# Designing a minibinder against the pEK499-p136 HEPN domain-containing protein

A lysine on a surface loop, with a long greasy stem and a charged tip, distinguishes this site on the pEK499-p136 HEPN domain-containing protein from unclassified Candidatus Micrarchaeota. Beside it lie helices bearing phenylalanines and glutamines. All structures and outcomes here were predicted by a model and remain unverified.

Target sequence: MKKHERKTDQELFQQLVLEFHGLRGVRFLSIITHLYVNYFVNELVCREFKHPEKVIDDKDLGEFNNKLSLLKARGFFDGQKELEKNVELLTRIRNYYAHNITSKGLPMEVSDRVKELKALPEFKNEKKGFFAPFLYGNELEDLFRVHAIQTILVLAKEARS

Starting 92-residue binder: MDYIKVSKKIKPKVREKLKDYGLENADIPLVFFVDDDGNNRLLIMVIEKDENGKPVEKVSMIKEIDEEELEEEKGLEDLAEDFEKVLKEKLG

Co-folded model of the target and the binder:
């Protein structure tokens, strides 16, 4: 983890455009999103703890929910409640599909959680064209993409600062 | 500015320049943003899928823009010419 160079905000954004390109369905979107969320949660653990390998490489503490709980306990989300809620919602959506591998549709449990995703305040004044590459014409999937991208970008910015 | 309307005008002009490079069927995402200095910028990406179906960025350009100029045909043509210079530099 420490040997990998961090992507700049521009490089990360272009990577996300590529990663989400042509990808449809909340199931696959949630899996890809979680890869990035988990990556930056690891980066935050590296920033917040003196010996992050004892969290990340630990058989129990390295589980995503445990890493998230450690960040919460350190007060990382104190003033970022929308970010915290989005991370929790994205995780629950991905976990739904991990436990229901034959589910094809968009069950009410998932669609309700997608609708609960929050626009993050860091993007309140962003140009409408900023998220255009993530709008494919399906309202609920587009809502997921936009809020997932916002969540990833904010986590990345926090990990960097 | 109407980013959807302007994007619909930009993409055909960029696609025309891509023809000489065999990229006329590539996807062309456009991103409008404000940089850290407060300047309006446009990112143009050109994406194709490789033989395994993986999306690959073939070329991109980030350019400071004047939004009012991009609502005019001359501004769109100037943007396409700047993009062509990037194509020659990176792919030519």
């Amino acid at each position: 983890m420490k040997k990998h160079e961090r992507k700049t905000d521009q490089e990360l954004f272009q990577q996300l455009v590529l990663e989400f390109h042509g990808l449809r369905g909340v199931r696959f979107l949630s899996i890809i999103t979680h890869l990035y969320v988990n990556y930056f949660v690891n980066e935050l653990v590296c920033r917040e703890f003196k010996h992050p390998e004892k969290v990340i490489d630990d058989k129990d503490l390295g589980e995503f929910n445990n890493k998230l709980s450690l960040l919460k306990a350190r007060g990382f989300f104190d003033g970022q409640k929308e970010l915290e809620k989005n991370v929790e919602l994205l995780t629950r959506i991905r976990n739904y599909y991990a436990h229901n591998i034959t589910s094809k549709g968009l069950p009410m449990e998932v669609s309700d959680r997608v609708k609960e995703l929050k626009a993050l305040p860091e993007f309140k004044n962003e140009k409408k064209g900023f998220f255009a590459p993530f709008l494919y014409g399906n309202e609920l999937e587009d809502l997921f993409r936009v809020h997932a991208i916002q969540t990833i970008l904010v986590l990345a910015k926090e990990a960097r600062s | 500015m109407d980013y959807i309307k302007v994007s619909k005008k930009i993409k055909p002009k960029v696609r025309e320049k891509l023809k000489d490079y065999g990229l006329e069927n590539a996807d062309i995402p456009l991103v409008f943003f404000v940089d850290d200095d407060g300047n309006n910028r446009l990112l143009i990406m050109v994406i194709e899928k490789d033989e395994n179906g993986k999306p690959v960025e073939k070329v991109s350009m980030i350019k400071e823009i004047d939004e009012e100029e991009l609502e005019e045909e001359k501004g769109l043509e100037d943007l396409a010419e700047d993009f062509e210079k990037v194509l020659k530099e990176k792919l030519g």

Three-letter residue names refer to the target; replacements and numbered positions refer to the binder. Each round modified, and was compared with, the current lead, initially the starting binder.

## Round 1: Y3K, P55E, V56Q, E57D

The first helix's tyrosine hydrogen-bonded to Lys127 and rested against it and Lys128. On the third strand, the proline touched His21, the glutamate touched Leu18, and the valine grazed Leu18. The predicted effect was strongly negative. No reliable pose emerged, possibly because a lysine now faced two target lysines.

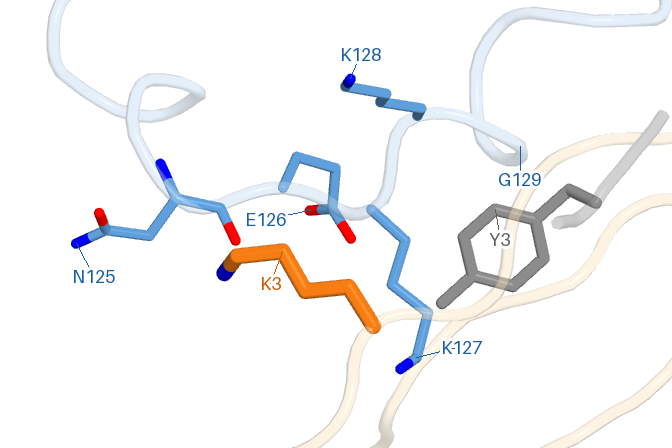
Y3K near Lys127 and Lys128, overlaid on the earlier pose, with the old side chain gray, the new orange and target residues blue. Throughout, dashed lines are the polar contacts of just the one model drawn; the discussion ignores those that don't recur across predictions.

## Round 2: Y3F, L30F, E57L, E67S

Positions 3 and 67 held Lys127 by a hydrogen bond and a salt bridge, position 30 brushed Pro133, and position 57 met Leu18. This variant was far inferior by the score. It could not be placed confidently, perhaps because Lys127 had lost two polar partners.

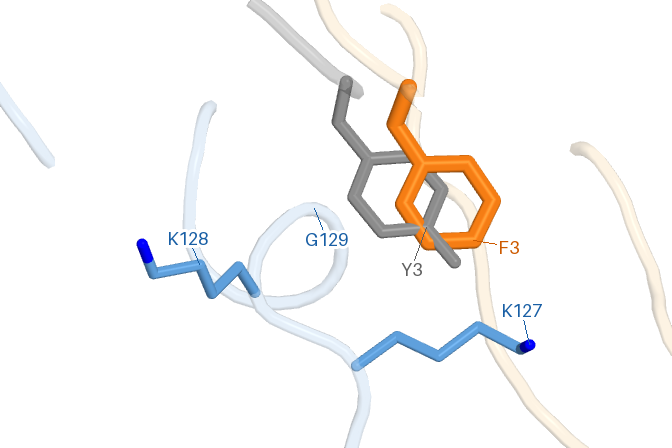
Y3F beside Lys127, Lys128 and Gly129.

## Round 3: P29K, N40F, L43G, E67Y

The loop proline lay against Val17 and Pro133, the leucine met Gln14, and the asparagine and glutamate bonded to Lys127. A large predicted loss followed. With no dependable pose, lost packing and lost lysine partners were both plausible causes.

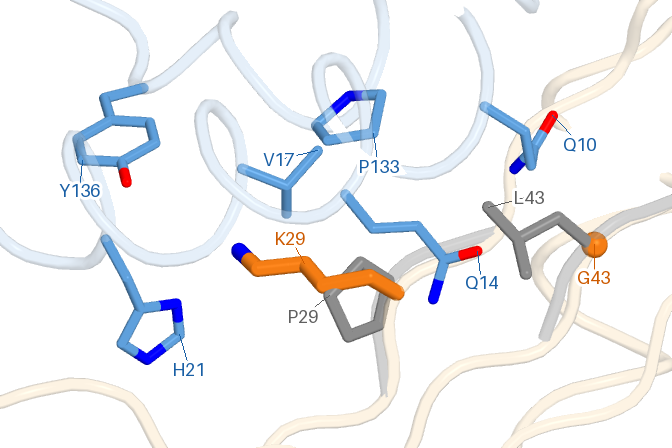
P29K and L43G near Gln14, Val17 and Pro133, overlaid on the earlier pose.

## Round 4: F32W, V34T, N40D, K49Q

Position 32 skimmed Lys127, Gly129 and Phe130. Position 34 leaned on Lys127, position 40 hydrogen-bonded to it, and position 49 had no lasting contact. The variant was predicted to bind more tightly and became the current lead. The aspartate formed a salt bridge with Lys127, the tryptophan made backbone-to-backbone hydrogen bonds with Gly129 and Phe130, and the threonine only grazed the loop. Charge pairing or backbone bonding may have helped, but neither was tested alone.

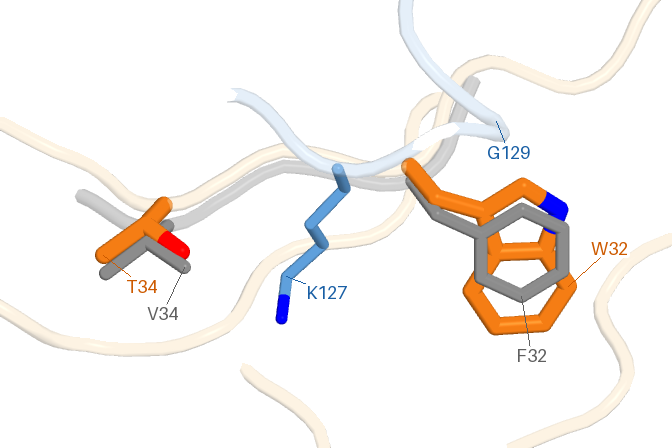
F32W and V34T beside Lys127 and Gly129.

## Round 5: M45R, V56M

The second strand's methionine lay across Gln14 and Val17, while the valine scarcely reached Leu18. The pair was predicted to be highly damaging. No trustworthy pose remained; a charge against Val17 may have been costly.

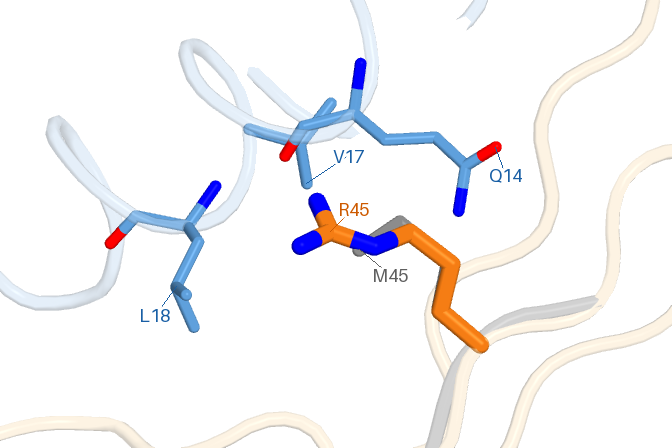
M45R near Gln14, Val17 and Leu18, overlaid on the earlier pose.

## Round 6: D27E

This loop aspartate touched His21 and hydrogen-bonded to it. Lengthening it by one carbon brought a large predicted loss. Glutamate kept the contact but not the bond, suggesting that reach mattered even with charge unchanged.

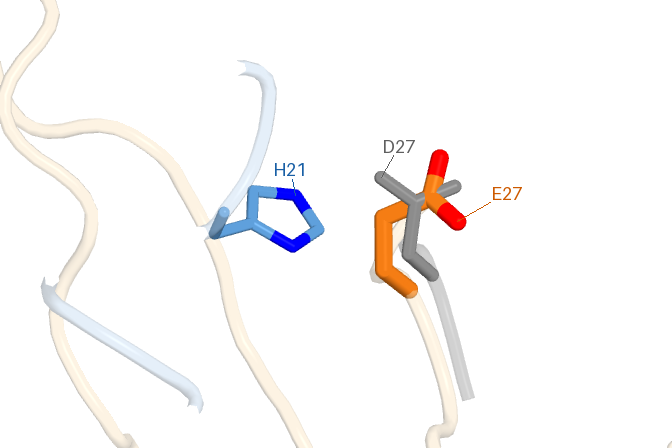
D27E beside His21.

## Round 7: S7A, I62N

The serine made no persistent target contact, and the third strand's isoleucine rested on Gln10. The predicted effect was positive, and both replacements were kept. The asparagine only brushed Gln10, so contacts did not explain the gain. Alanine may have stabilized the first helix, or an amide may have suited the polar neighbor.

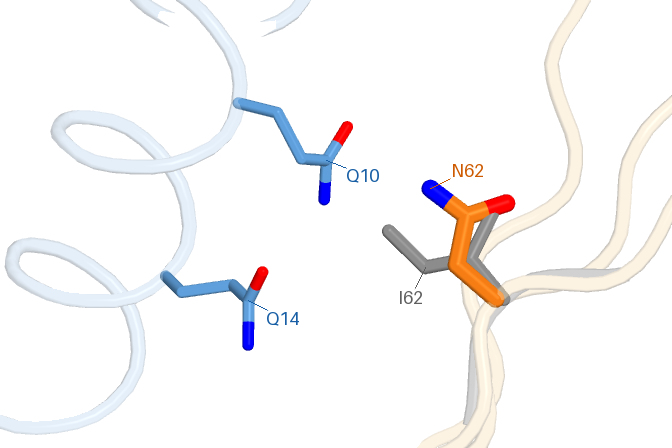
I62N near Gln10 and Gln14.

## Round 8: D37R, D40N, S60D, E67R

The acids at positions 40 and 67 both paired with Lys127; position 60 grazed Gln14, and position 37 had no regular partner. Much weaker binding was predicted. The pose became uncertain, plausibly because both acids were gone and an arginine could repel the lysine.

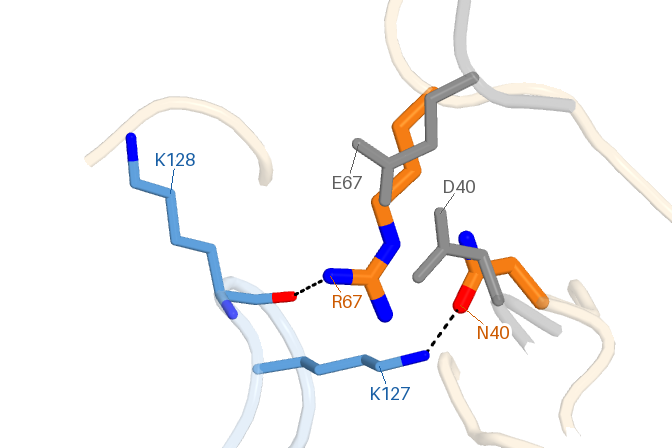
E67R and D40N near Lys127 and Lys128.

## Round 9: M45W, E57M

The methionine covered Gln14 and Val17, and the glutamate hydrogen-bonded to Gln14 while touching Leu18. By the score, the result was far inferior. Tryptophan also reached Phe13, but position 57 lost its bond and its Leu18 contact, and packing lapsed at positions 27 and 43. The bulky ring may have displaced its neighbors.

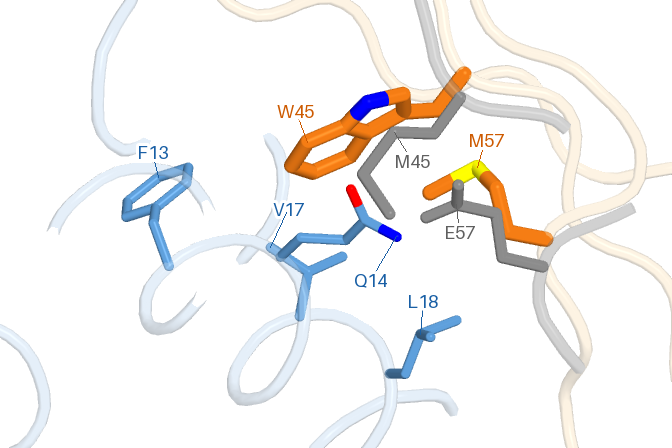
M45W and E57M against Phe13, Gln14, Val17 and Leu18.

## Round 10: V31F

This first-strand valine sat among Phe13, Phe130 and Pro133. The replacement was predicted to be advantageous and entered the current lead. The ring contacted Phe13, Val17, Pro133 and Phe134, while position 43 gained Phe13 and position 45 gained Leu18. Fuller filling of this hydrophobic patch probably outweighed a new like-charge approach between position 36 and Asp9.

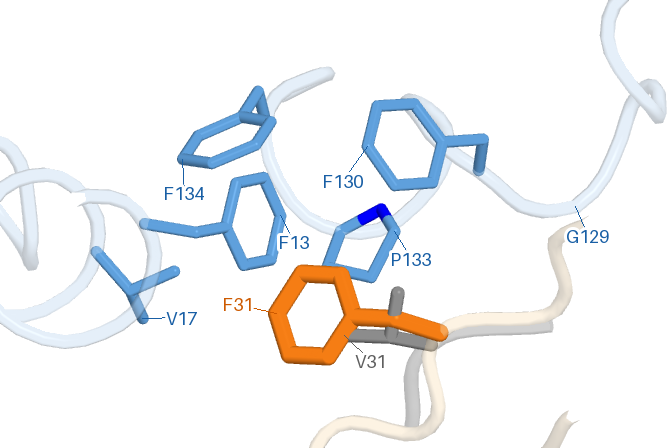
V31F among Phe13, Val17, Phe130, Pro133 and Phe134.

## Round 11: W32F

The tryptophan lay against Lys127 and Gly129, its backbone bonded to that of Phe130. Restoring phenylalanine produced a large predicted loss. The model found no convincing pose, hinting that the larger ring steadied this particular design.

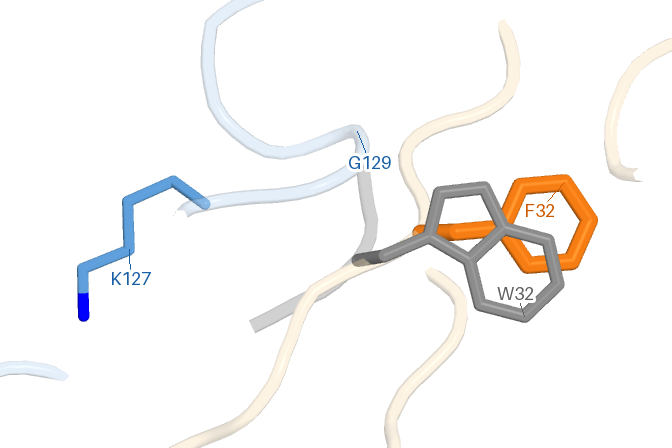
W32F beside Lys127 and Gly129.

## Round 12: I4K, W32F

The same tryptophan was replaced, now together with a first-helix isoleucine that had no stable target contact. This combination was superior by the score and became the current lead. The phenylalanine merely skimmed Glu126, Lys127 and Phe130, and the lysine found no lasting partner. Only I4K separated this variant from the previous one, but contacts did not explain the reversal. Tryptophan was evidently not essential.

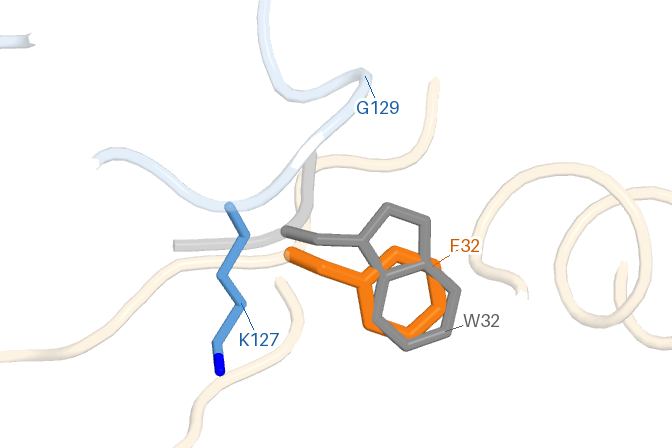
W32F near Lys127 and Gly129.

## Round 13: M45L, M61L

Position 45 spanned Gln14, Val17 and Leu18; position 61 had no consistent contact. The variant was predicted to bind much more weakly. The pose shifted, position 45 lost Leu18, position 60 lost its bond to Gln14, and position 62 stopped packing against Gln10. Shorter, branched leucine may have fitted the helix less well, although M61L could have contributed.

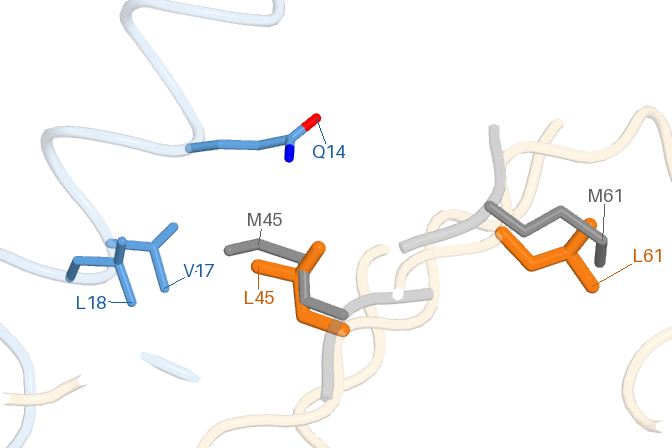
M45L and M61L with Gln14, Val17 and Leu18.

## Round 14: L30S, F33V, M45R, E67D

The leucine brushed Pro133, the phenylalanine rested on Phe130, the methionine spanned Gln14, Val17 and Leu18, and the glutamate paired with Lys127. The predicted loss was large. No credible pose survived, perhaps because hydrophobic cover shrank and arginine again faced nonpolar side chains.

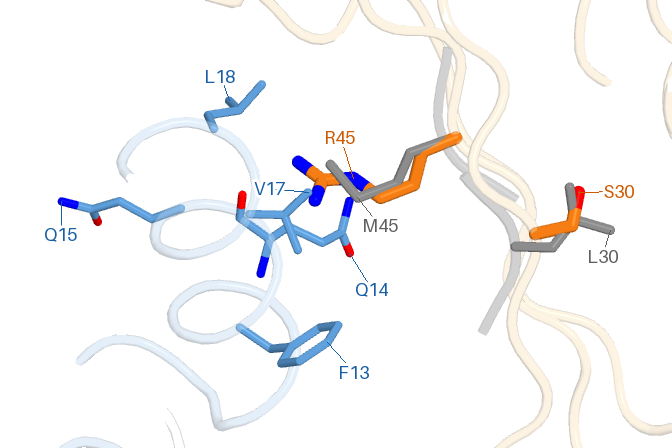
M45R and L30S near Phe13, Gln14, Val17 and Leu18, overlaid on the earlier pose.

## Round 15: I47L, P55K

The isoleucine bridged Leu18 and His21, and the neighboring strand's proline also met His21. Together the replacements were predicted to be very damaging. Leucine retained only Leu18, and lysine scarcely touched either residue. Positions 45 and 57 also lost Leu18, and position 3 its bond to Lys127, suggesting that poorer fit at His21 loosened the wider interface.

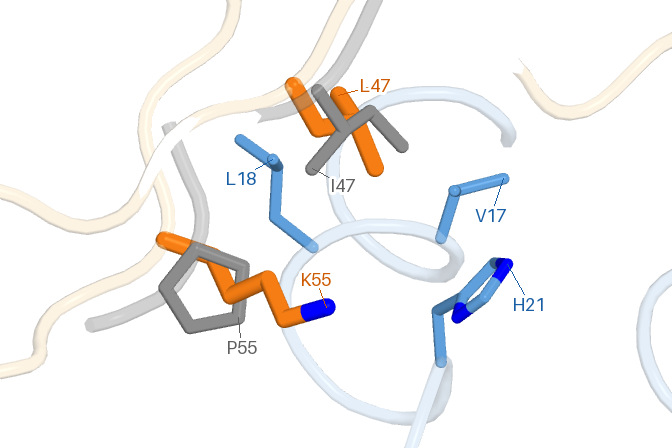
I47L and P55K near Val17, Leu18 and His21.

## Round 16: K4A, P29V, F31Y, N39D

The proline touched Pro133 and the phenylalanine filled the hydrophobic patch, whereas positions 4 and 39 lacked steady partners. The predicted effect was sharply negative. No pose was secure; burying a hydroxyl or removing the lysine added in round 12 might have been responsible.

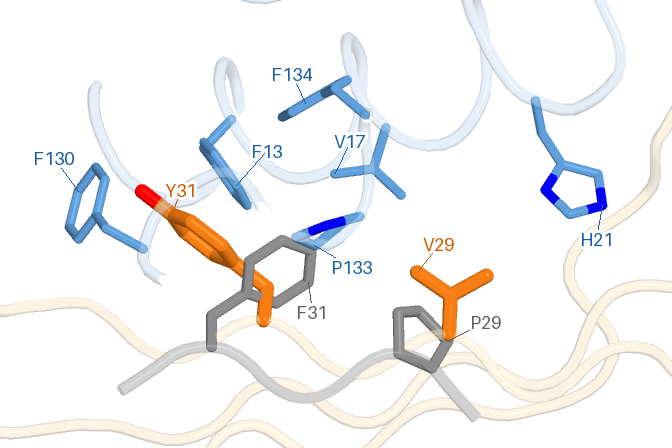
F31Y and P29V near Phe13, Val17, Phe130, Pro133 and Phe134.

## Round 17: Y3E, F33D, T34D, L43N

The tyrosine bonded to Lys127, the phenylalanine met Phe130, the threonine skimmed Glu126 and Lys127, and the leucine contacted Phe13 and Gln14. Far weaker binding was predicted. Position 3 now bonded to the Gly129 backbone, position 34 to Lys127 and Arg6, and position 43 to Gln10. However, an acid lay against Phe130, position 31 lost Val17 and Phe134, and position 45 lost Leu18. The new polar bonds apparently could not repay the lost hydrophobic packing.

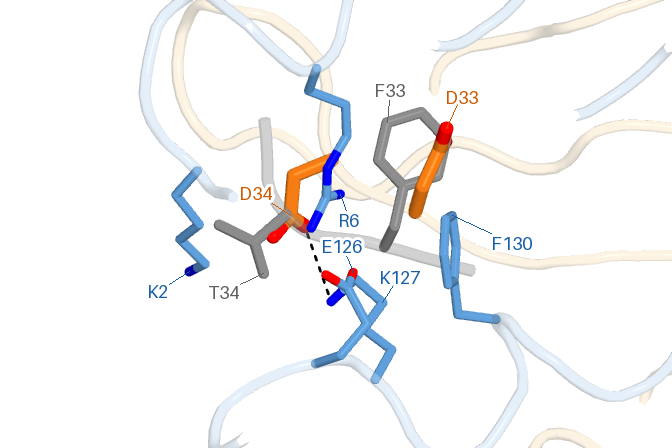
F33D and T34D near Arg6, Glu126, Lys127 and Phe130.

## What the predictions favor

The best design came from round 12. It carried I4K, S7A, V31F, V34T, N40D, K49Q and I62N, had a confidently modelled interface, and was predicted to bind far more tightly than the start.

Final sequence: MDYKKVAKKIKPKVREKLKDYGLENADIPLFFFTDDDGNDRLLIMVIEQDENGKPVEKVSMNKEIDEEELEEEKGLEDLAEDFEKVLKEKLG

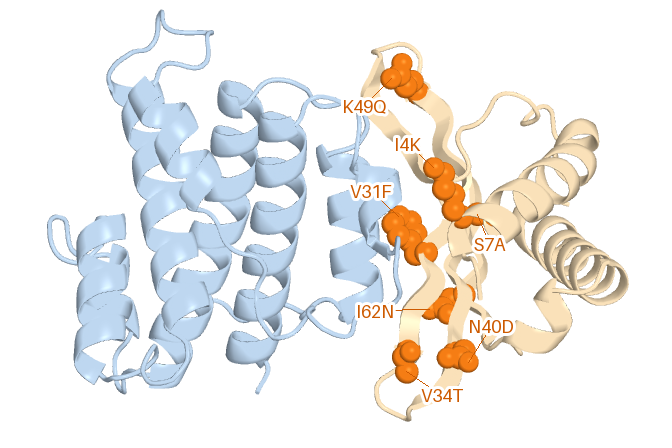
The final complex, with the target pale blue, the binder pale orange and side chains differing from the start as orange spheres.

The predictions favor a hydrophobic center: phenylalanine at position 31 against Phe13, Val17, Phe130, Pro133 and Phe134, flanked by proline at 29 and phenylalanine at 33. Leucine at 43, methionine at 45, isoleucine at 47 and proline at 55 covered the stretch from Phe13 to His21.

Around that center, they favor well-placed polar partners. Lys127 took tyrosine at 3 and acids at 40 and 67, while His21 preferred aspartate to glutamate at 27. Glutamate at 57 and serine at 60 bonded to Gln14, asparagine at 62 to Gln10, and aspartate at 36 paired with Lys157. With phenylalanine at 32, lysine at 4 was favored despite lacking a steady contact.

The predictions argue against removing the partners of Lys127, placing positive charge beside it, putting polar groups on the hydrophobic patch, or reshaping position 45. Most of these cautions came from combined replacements, so they are less certain than the single changes at positions 27 and 31.